Side-chain substitutions in a nanobody modelled against a RelE/ParE family toxin

Target, a type II toxin-antitoxin system RelE/ParE family toxin from Alphaproteobacteria: MNFAFTPDAQVDLLDIGETIARDNPERAATYIEELLDRTAQIAGQPNLYRQRPEWGGAVRSARFGSYLILFETSDEGVTILRYLHGRRDIGTIMSEEPE

Starting binder, a nanobody (VHH): QVQLQESGGGLVQPGGSLRLSCAASGSIDIILYSGWYRQTPGNQRELVATIFIWGSKDYADSLKGRFTISRENAENTVYLQMNSLKPEDTAIYYCKYRVFLSSGRNEDYWGQGTQVTVSS

Predicted complex (target, then binder):
């Protein structure tokens, strides 16, 4: 199944990589690869993951470590909306930042 | 699917400069990192430089200061500026892209190699 990333999701990936690279450059690369592997797994079976209507009508979430992967499904496939740290106020972020 | 186009190699005198480029085309969703390796006969490929998606750069210790890696995101092109070239820099230079494809795979792509020859 094809899937796409929003610009916000791409920036989130950059921020995660930069954050990890400050302390462990080798781990930053492998972590981003692992995160993308999980993203592909999610996109292969998106309906297995919990719906989150409180964050958007078609939004679903999946956990990867300390992060949540937020995505939505449509006739064209899966769109990755955000990669957000679970300690953040997800509801506020999703209501204030268009994709 | 992904095609790489390398250019910029050739013959140059010691002390000279060359700029290698490597453009990637095809169905690419995310470039995780890209960079350059080089190889001399009878030896393994060695890392020259890498640039990561978040912008950080990694160089082989012996080449830092003489070689600079950079990237043009609009055209998916990575460059290697090689200054103060020495005969020991003579090698085949390969570009590498590690990409993420919408088919759900992280994959490596290698260029065909371009010869750099530094001789008086």
């Amino acid at each position: 199944m094809n899937f796409a990333f929003t610009p916000d999701a791409q920036v989130d990936l950059l921020d995660i990589g930069e954050t990890i690279a400050r302390d462990n450059p080798e781990r930053a690369a492998t972590y981003i690869e692992e995160l993308l592997d999980r993203t592909a797994q999610i996109a292969g079976q998106p309906n297995l993951y919990r719906q989150r209507p409180e964050w958007g009508g078609a939004v679903r979430s999946a956990r990867f470590g300390s992060y949540l992967i937020l995505f939505e499904t449509s006739d064209e496939g899966v769109t990755i909306l955000r990669y957000l740290h679970g300690r953040r106020d997800i509801g506020t972020i999703m209501s204030e930042e268009p994709e | 699917q992904v095609q790489l186009q390398e250019s910029g190699g050739g013959l140059v005198q010691p002390g000279g400069s060359l700029r290698l480029s490597c453009a990637a085309s095809g169905s690419i969703d995310i470039i995780l990192y890209s960079g350059w390796y080089r190889q001399t006969p009878g030896n393994q490929r060695e890392l020259v430089a890498t640039i990561f998606i978040w912008g950080s750069k990694d160089y082989a210790d012996s080449l830092k200061g003489r070689f600079t890696i950079s990237r043009e995101n609009a055209e998916n092109t990575v460059y290697l500026q090689m200054n103060s070239l020495k005969p020991e820099d003579t090698a085949i230079y390969y570009c590498k892209y590690r990409v993420f494809l919408s088919s759900g795979r992280n994959e490596d792509y290698w260029g065909q190699g371009t010869q750099v020859t530094v001789s008086s």

The site comprised the target's N-terminal residues, including F3 and F5 in a strand, and helical residues between Q10 and A40. In the starting complex, binder I30 and L32 of CDR1 lay against target F5 and L36, respectively. In CDR2, F52 met target A29, I53 met L14, and W54 covered G17, E18, A28 and A29. In CDR3, R98 paired with target E33, N106 hydrogen-bonded to D37, and F100 rested against F3, F5, L36 and A40. Numbering is sequential along each chain and follows no antibody scheme.

All structures and binding outcomes described here were computed, and none was measured. Each trial made one substitution in the incumbent, the best binder up to that point, and was compared with it.

In trial 1, following N106I in CDR3, the complex was predicted to be more stable. Asparagine had formed a hydrogen bond with target D37, whereas isoleucine lay against target E33. An exposed hydrogen bond competes with water and may contribute little, so covering the aliphatic part of the glutamate was plausibly the better use of this position. The variant became the incumbent.

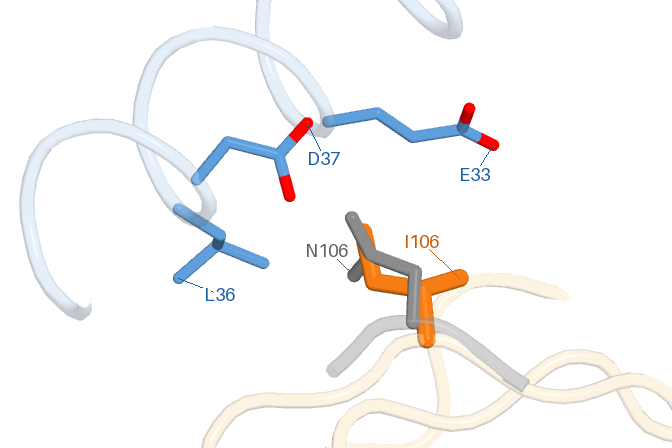
N106I, with the old side chain in gray, the new one in orange, and target E33, L36 and D37 in blue. Dashes in these pictures mark polar contacts in a single prediction; only those that persist from model to model count as bonds in the text.

In trial 2, with I106V in place, predicted binding fell. Valine retains the branching of isoleucine but is one carbon shorter, and it made no consistent contact with the target. The lost contact with target E33 suggested that reach mattered as well as hydrophobicity. I106 was kept.

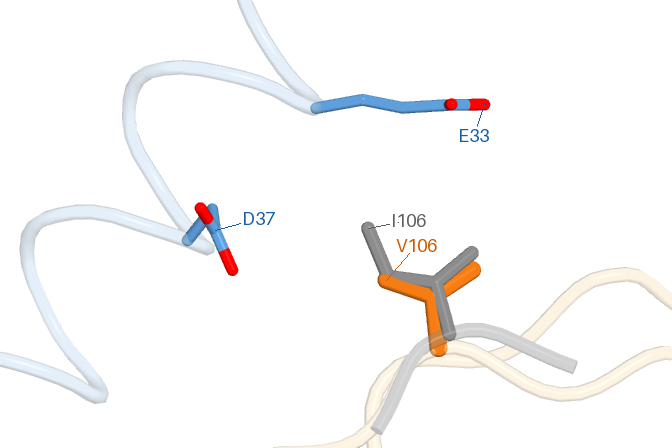
I106V beside target E33 and D37.

In trial 3, the binder carrying W54F in CDR2 was expected to form its complex far less readily. Tryptophan had spanned target L14, G17, E18, A21, A28 and A29, while phenylalanine reached only the stretch from L14 to A21. Binder S56 gained a contact with target P25, but binder L32 left L36 and I53 left L14. Glycine and alanine leave room on a helical surface for a broad ring system, and the smaller ring probably filled that space poorly. W54 was retained.

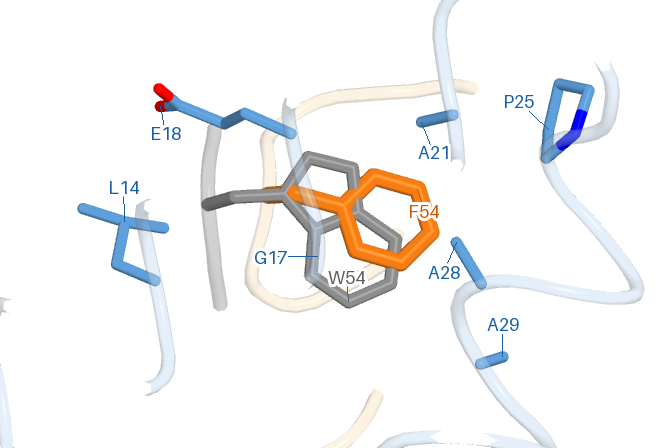
W54F with target L14, G17, E18, A21, P25, A28 and A29.

In trial 4, following F52Y in CDR2, the modelled complex was about equally stable. Both rings rested against target A29, and the added hydroxyl brought no new interaction or apparent penalty. The incumbent kept F52.

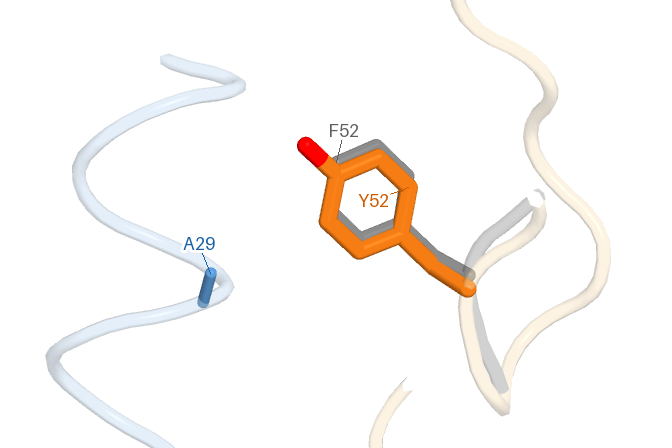
F52Y next to target A29.

In trial 5, with R98E in CDR3, predicted binding fell steeply. Arginine had lain along target E33 and formed a salt bridge with it, whereas the variant could not be placed reliably on the target. Exchanging an attractive charge for a repulsive one was the likely cause, although the uncertain structure could not confirm this. R98 remained.

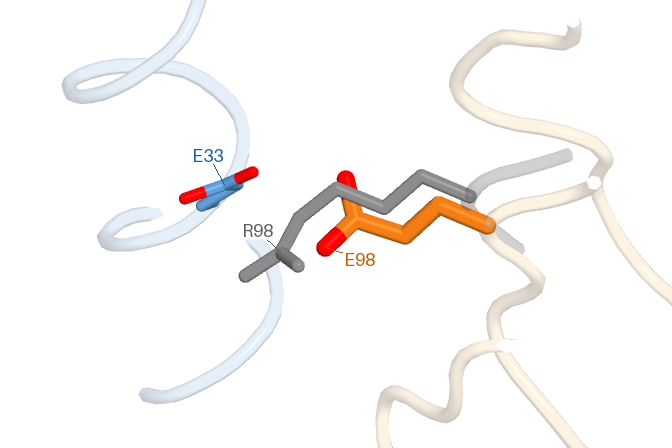
R98E and target E33.

In trial 6, the binder bearing F100E in CDR3 was expected to associate far less readily. Phenylalanine had sat against target F3, F5 and L36, a hydrophobic patch where strand meets helix. No dependable binding arrangement emerged for the glutamate variant. Burying a carboxylate there would presumably cost hydration without supplying a charged partner, in addition to removing the aromatic contact. The substitution was discarded.

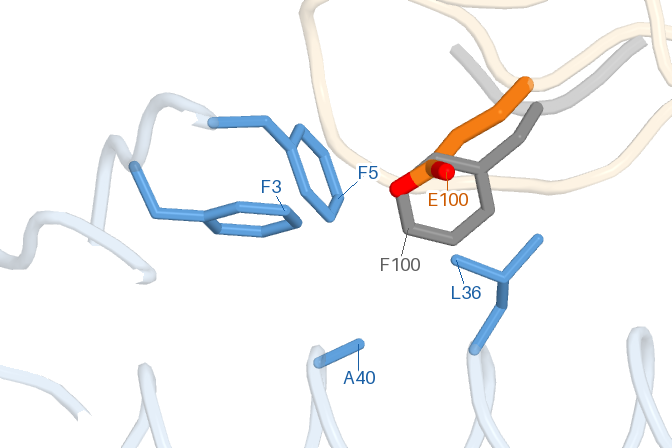
F100E laid onto the earlier design's pose, with target F3, F5, L36 and A40.

In trial 7, following I53L in CDR2, the computed complex was more stable. Both isomers touched target L14, so the contacts did not explain the gain. Leucine branches farther from the backbone and may have fitted the helix surface more comfortably. L53 joined I106 in the new incumbent.

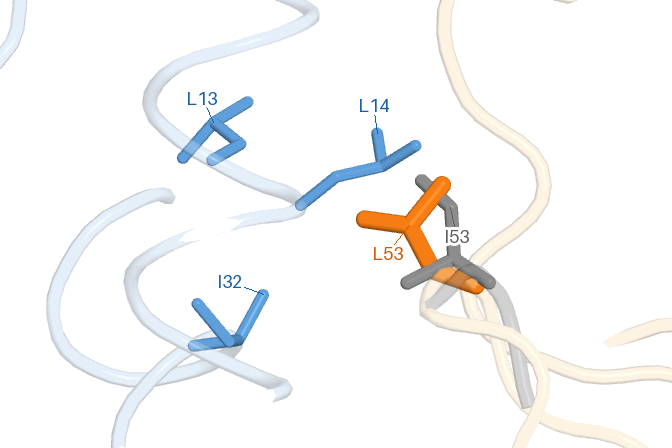
I53L near target L13, L14 and I32.

In trial 8, with R98K in place, predicted binding stayed roughly level. Lysine preserved both the side-chain contact and the salt bridge with target E33. Binder I106 additionally met target L36 and D37, with no evident net benefit. A long, positively charged side chain therefore seemed sufficient at position 98, without any special need for the guanidinium group. The incumbent retained arginine.

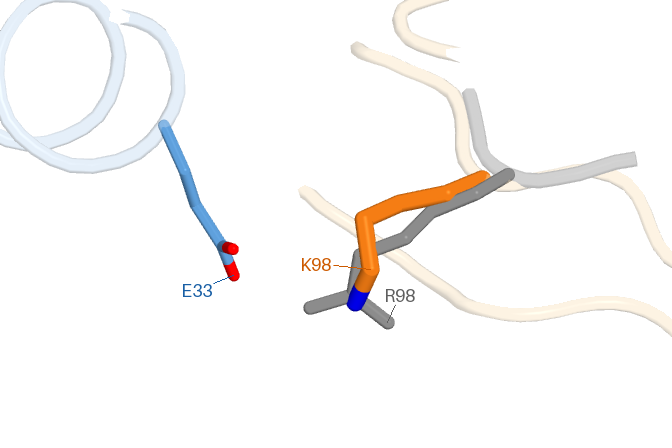
R98K beside target E33.

In trial 9, the binder given W54F, now alongside L53, was expected to form the complex much less readily. Tryptophan in this incumbent touched target L14, G17, E18, A21, A28, A29 and I32. Phenylalanine held the alanines, G17 and E18 but lost L14 and I32. The missing contacts differed from those in trial 3, yet in both backgrounds the single ring apparently could not cover the whole surface. W54 stayed.

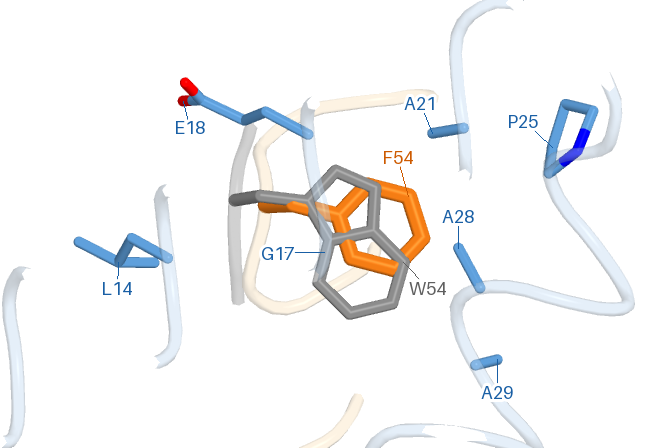
W54F in the L53 background, with target L14, G17, E18, A21, P25, A28 and A29.

In trial 10, following W54R, the complex was predicted to be far less stable. The broad contact of the indole gave way to a model in which the binder's position was uncertain. Arginine is large, but it is flexible and charged, and was probably a poor match for a mostly nonpolar surface despite the nearby target E18. It was not adopted.

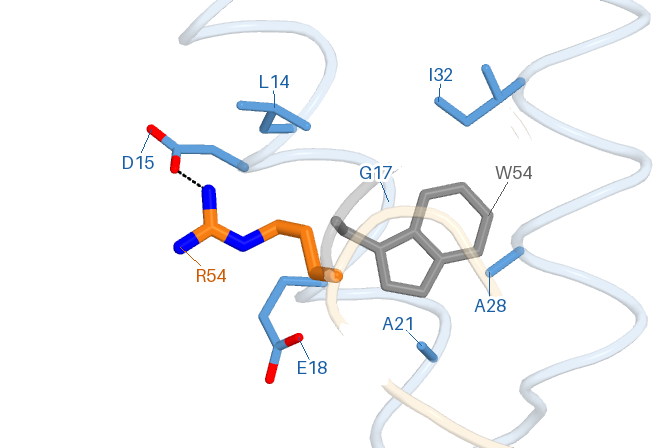
W54R with target L14, D15, G17, E18, A21, A28 and I32.

In trial 11, with L101S in CDR3, modelled binding was essentially unchanged. Leucine and serine each only grazed target F3. Although it adjoined binder F100, this side chain appeared to contribute little, which would explain why a small polar replacement was tolerated. L101 was left in place.

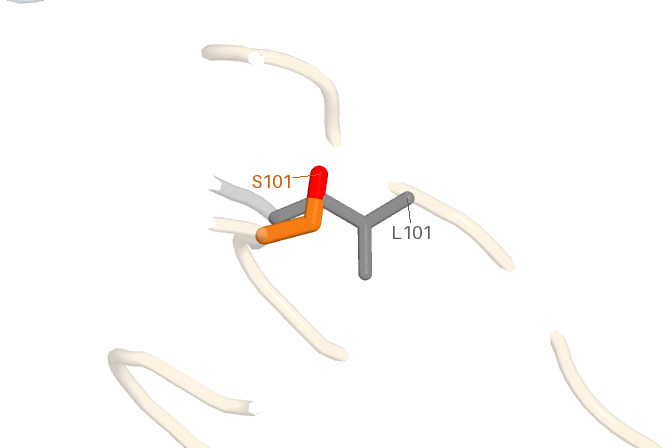
L101S, with no target residue close enough to be drawn.

In trial 12, the binder carrying I106A was expected to form its complex less readily. Alanine lost the contact with target E33 and found no lasting alternative. Elsewhere, binder L32 lost target L36, and binder F100 lost F5 and A40. As with valine, the side chain seemed too short, and the wider losses suggested that isoleucine also helped to seat its neighbours. I106 was again kept.

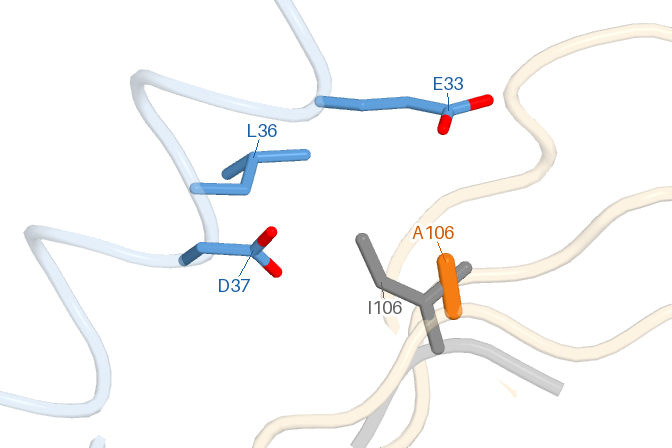
I106A near target E33, L36 and D37.

In trial 13, following D29A in the binder's CDR1, the predicted complex was more stable. Aspartate and alanine both lay against target F5, so no new contact accounted for the change. One plausible reading was that a methyl group suited the face of this nonpolar residue better than a carboxylate, which favors remaining hydrated. The incumbent now carried D29A, I53L and N106I.

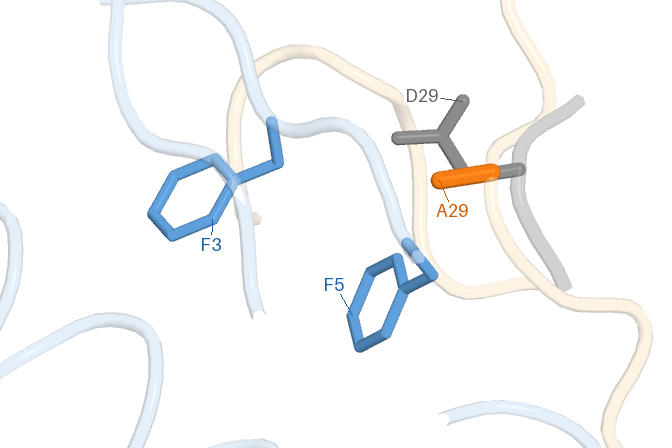
Binder D29A beside target F3 and F5.

In trial 14, with W54R introduced into this incumbent, computed binding fell sharply. Of the surface that tryptophan had covered, from target L14 to I32, arginine touched only A21, and it formed no salt bridge with E18. Binder I30 and L53 also both lost contact with target L13. This pattern suggested that the indole anchored the surrounding loops as well as making contacts of its own. Tryptophan was retained.

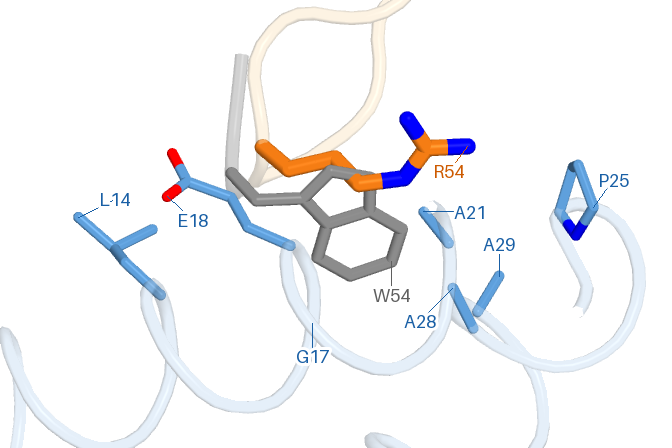
W54R in the background containing D29A, with target L14, G17, E18, A21, P25, A28 and A29.

In trial 15, the binder bearing S102I in CDR3 was expected to associate about as readily as the incumbent. With either residue, the main chain at position 102 hydrogen-bonded to the main chain of target F3. That bond does not involve the side chain, which probably explained the tolerance of a larger, nonpolar group. S102 remained.

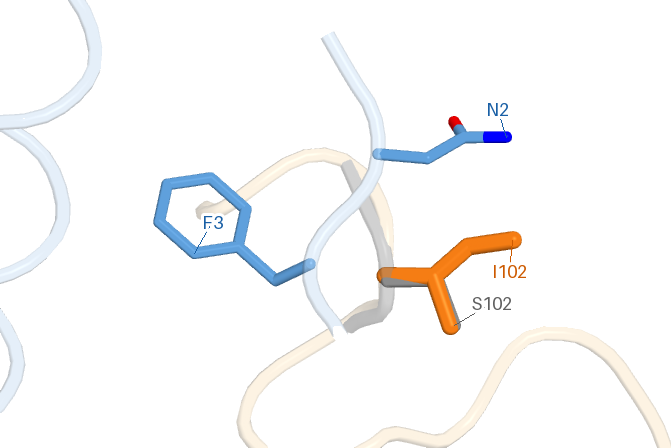
S102I alongside target N2 and F3.

In trial 16, following R98E in the incumbent that now included D29A and I53L, the modelled complex was less stable. The salt bridge to target E33 was lost, and the new carboxylate sat close to that like charge. The penalty was smaller than in trial 5, and this structure supported the repulsion inferred there. The substitution was not carried forward.

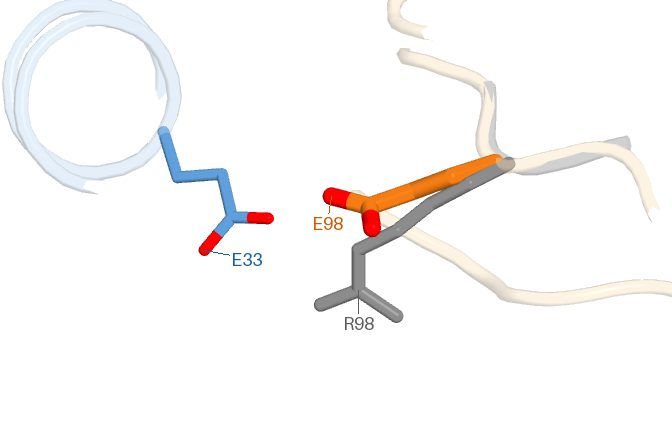
R98E in the background containing D29A and I53L, with target E33.

The best design overall was the incumbent from trial 13, combining D29A, I53L and N106I. It was predicted to bind far better than the starting nanobody, and its interface was modelled with confidence.

Final binder: QVQLQESGGGLVQPGGSLRLSCAASGSIAIILYSGWYRQTPGNQRELVATIFLWGSKDYADSLKGRFTISRENAENTVYLQMNSLKPEDTAIYYCKYRVFLSSGRIEDYWGQGTQVTVSS

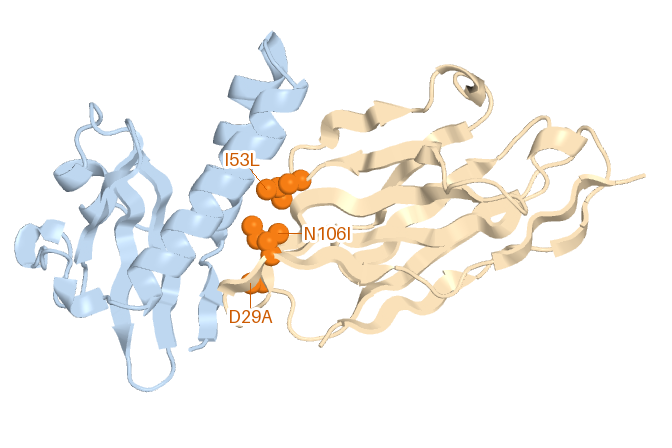
The whole final complex, with the target in pale blue, the binder in pale orange, and side chains that differ from the start as orange spheres.

Taken together, the predictions favored a largely hydrophobic interface with a complementary charge at target E33. The positions most sensitive to change were binder 54, 98 and 100. They called for tryptophan at 54 across the alanine-rich helical surface between target L14 and I32, arginine or lysine at 98 opposite E33, and phenylalanine at 100 against F3, F5, L36 and A40, although only glutamate was compared there. Around these, the models preferred isoleucine at 106, long enough to reach E33, leucine at 53, which finally lay against target L13, and alanine at 29 beside target F5. Binder I30 and L32 added nonpolar contacts but were not varied.

Tyrosine at 52, serine at 101 and isoleucine at 102 were tolerated without predicted gain. The predictions argued against a smaller ring or arginine at 54, shorter side chains at 106, and acidic residues facing either target E33 or the hydrophobic patch around F5.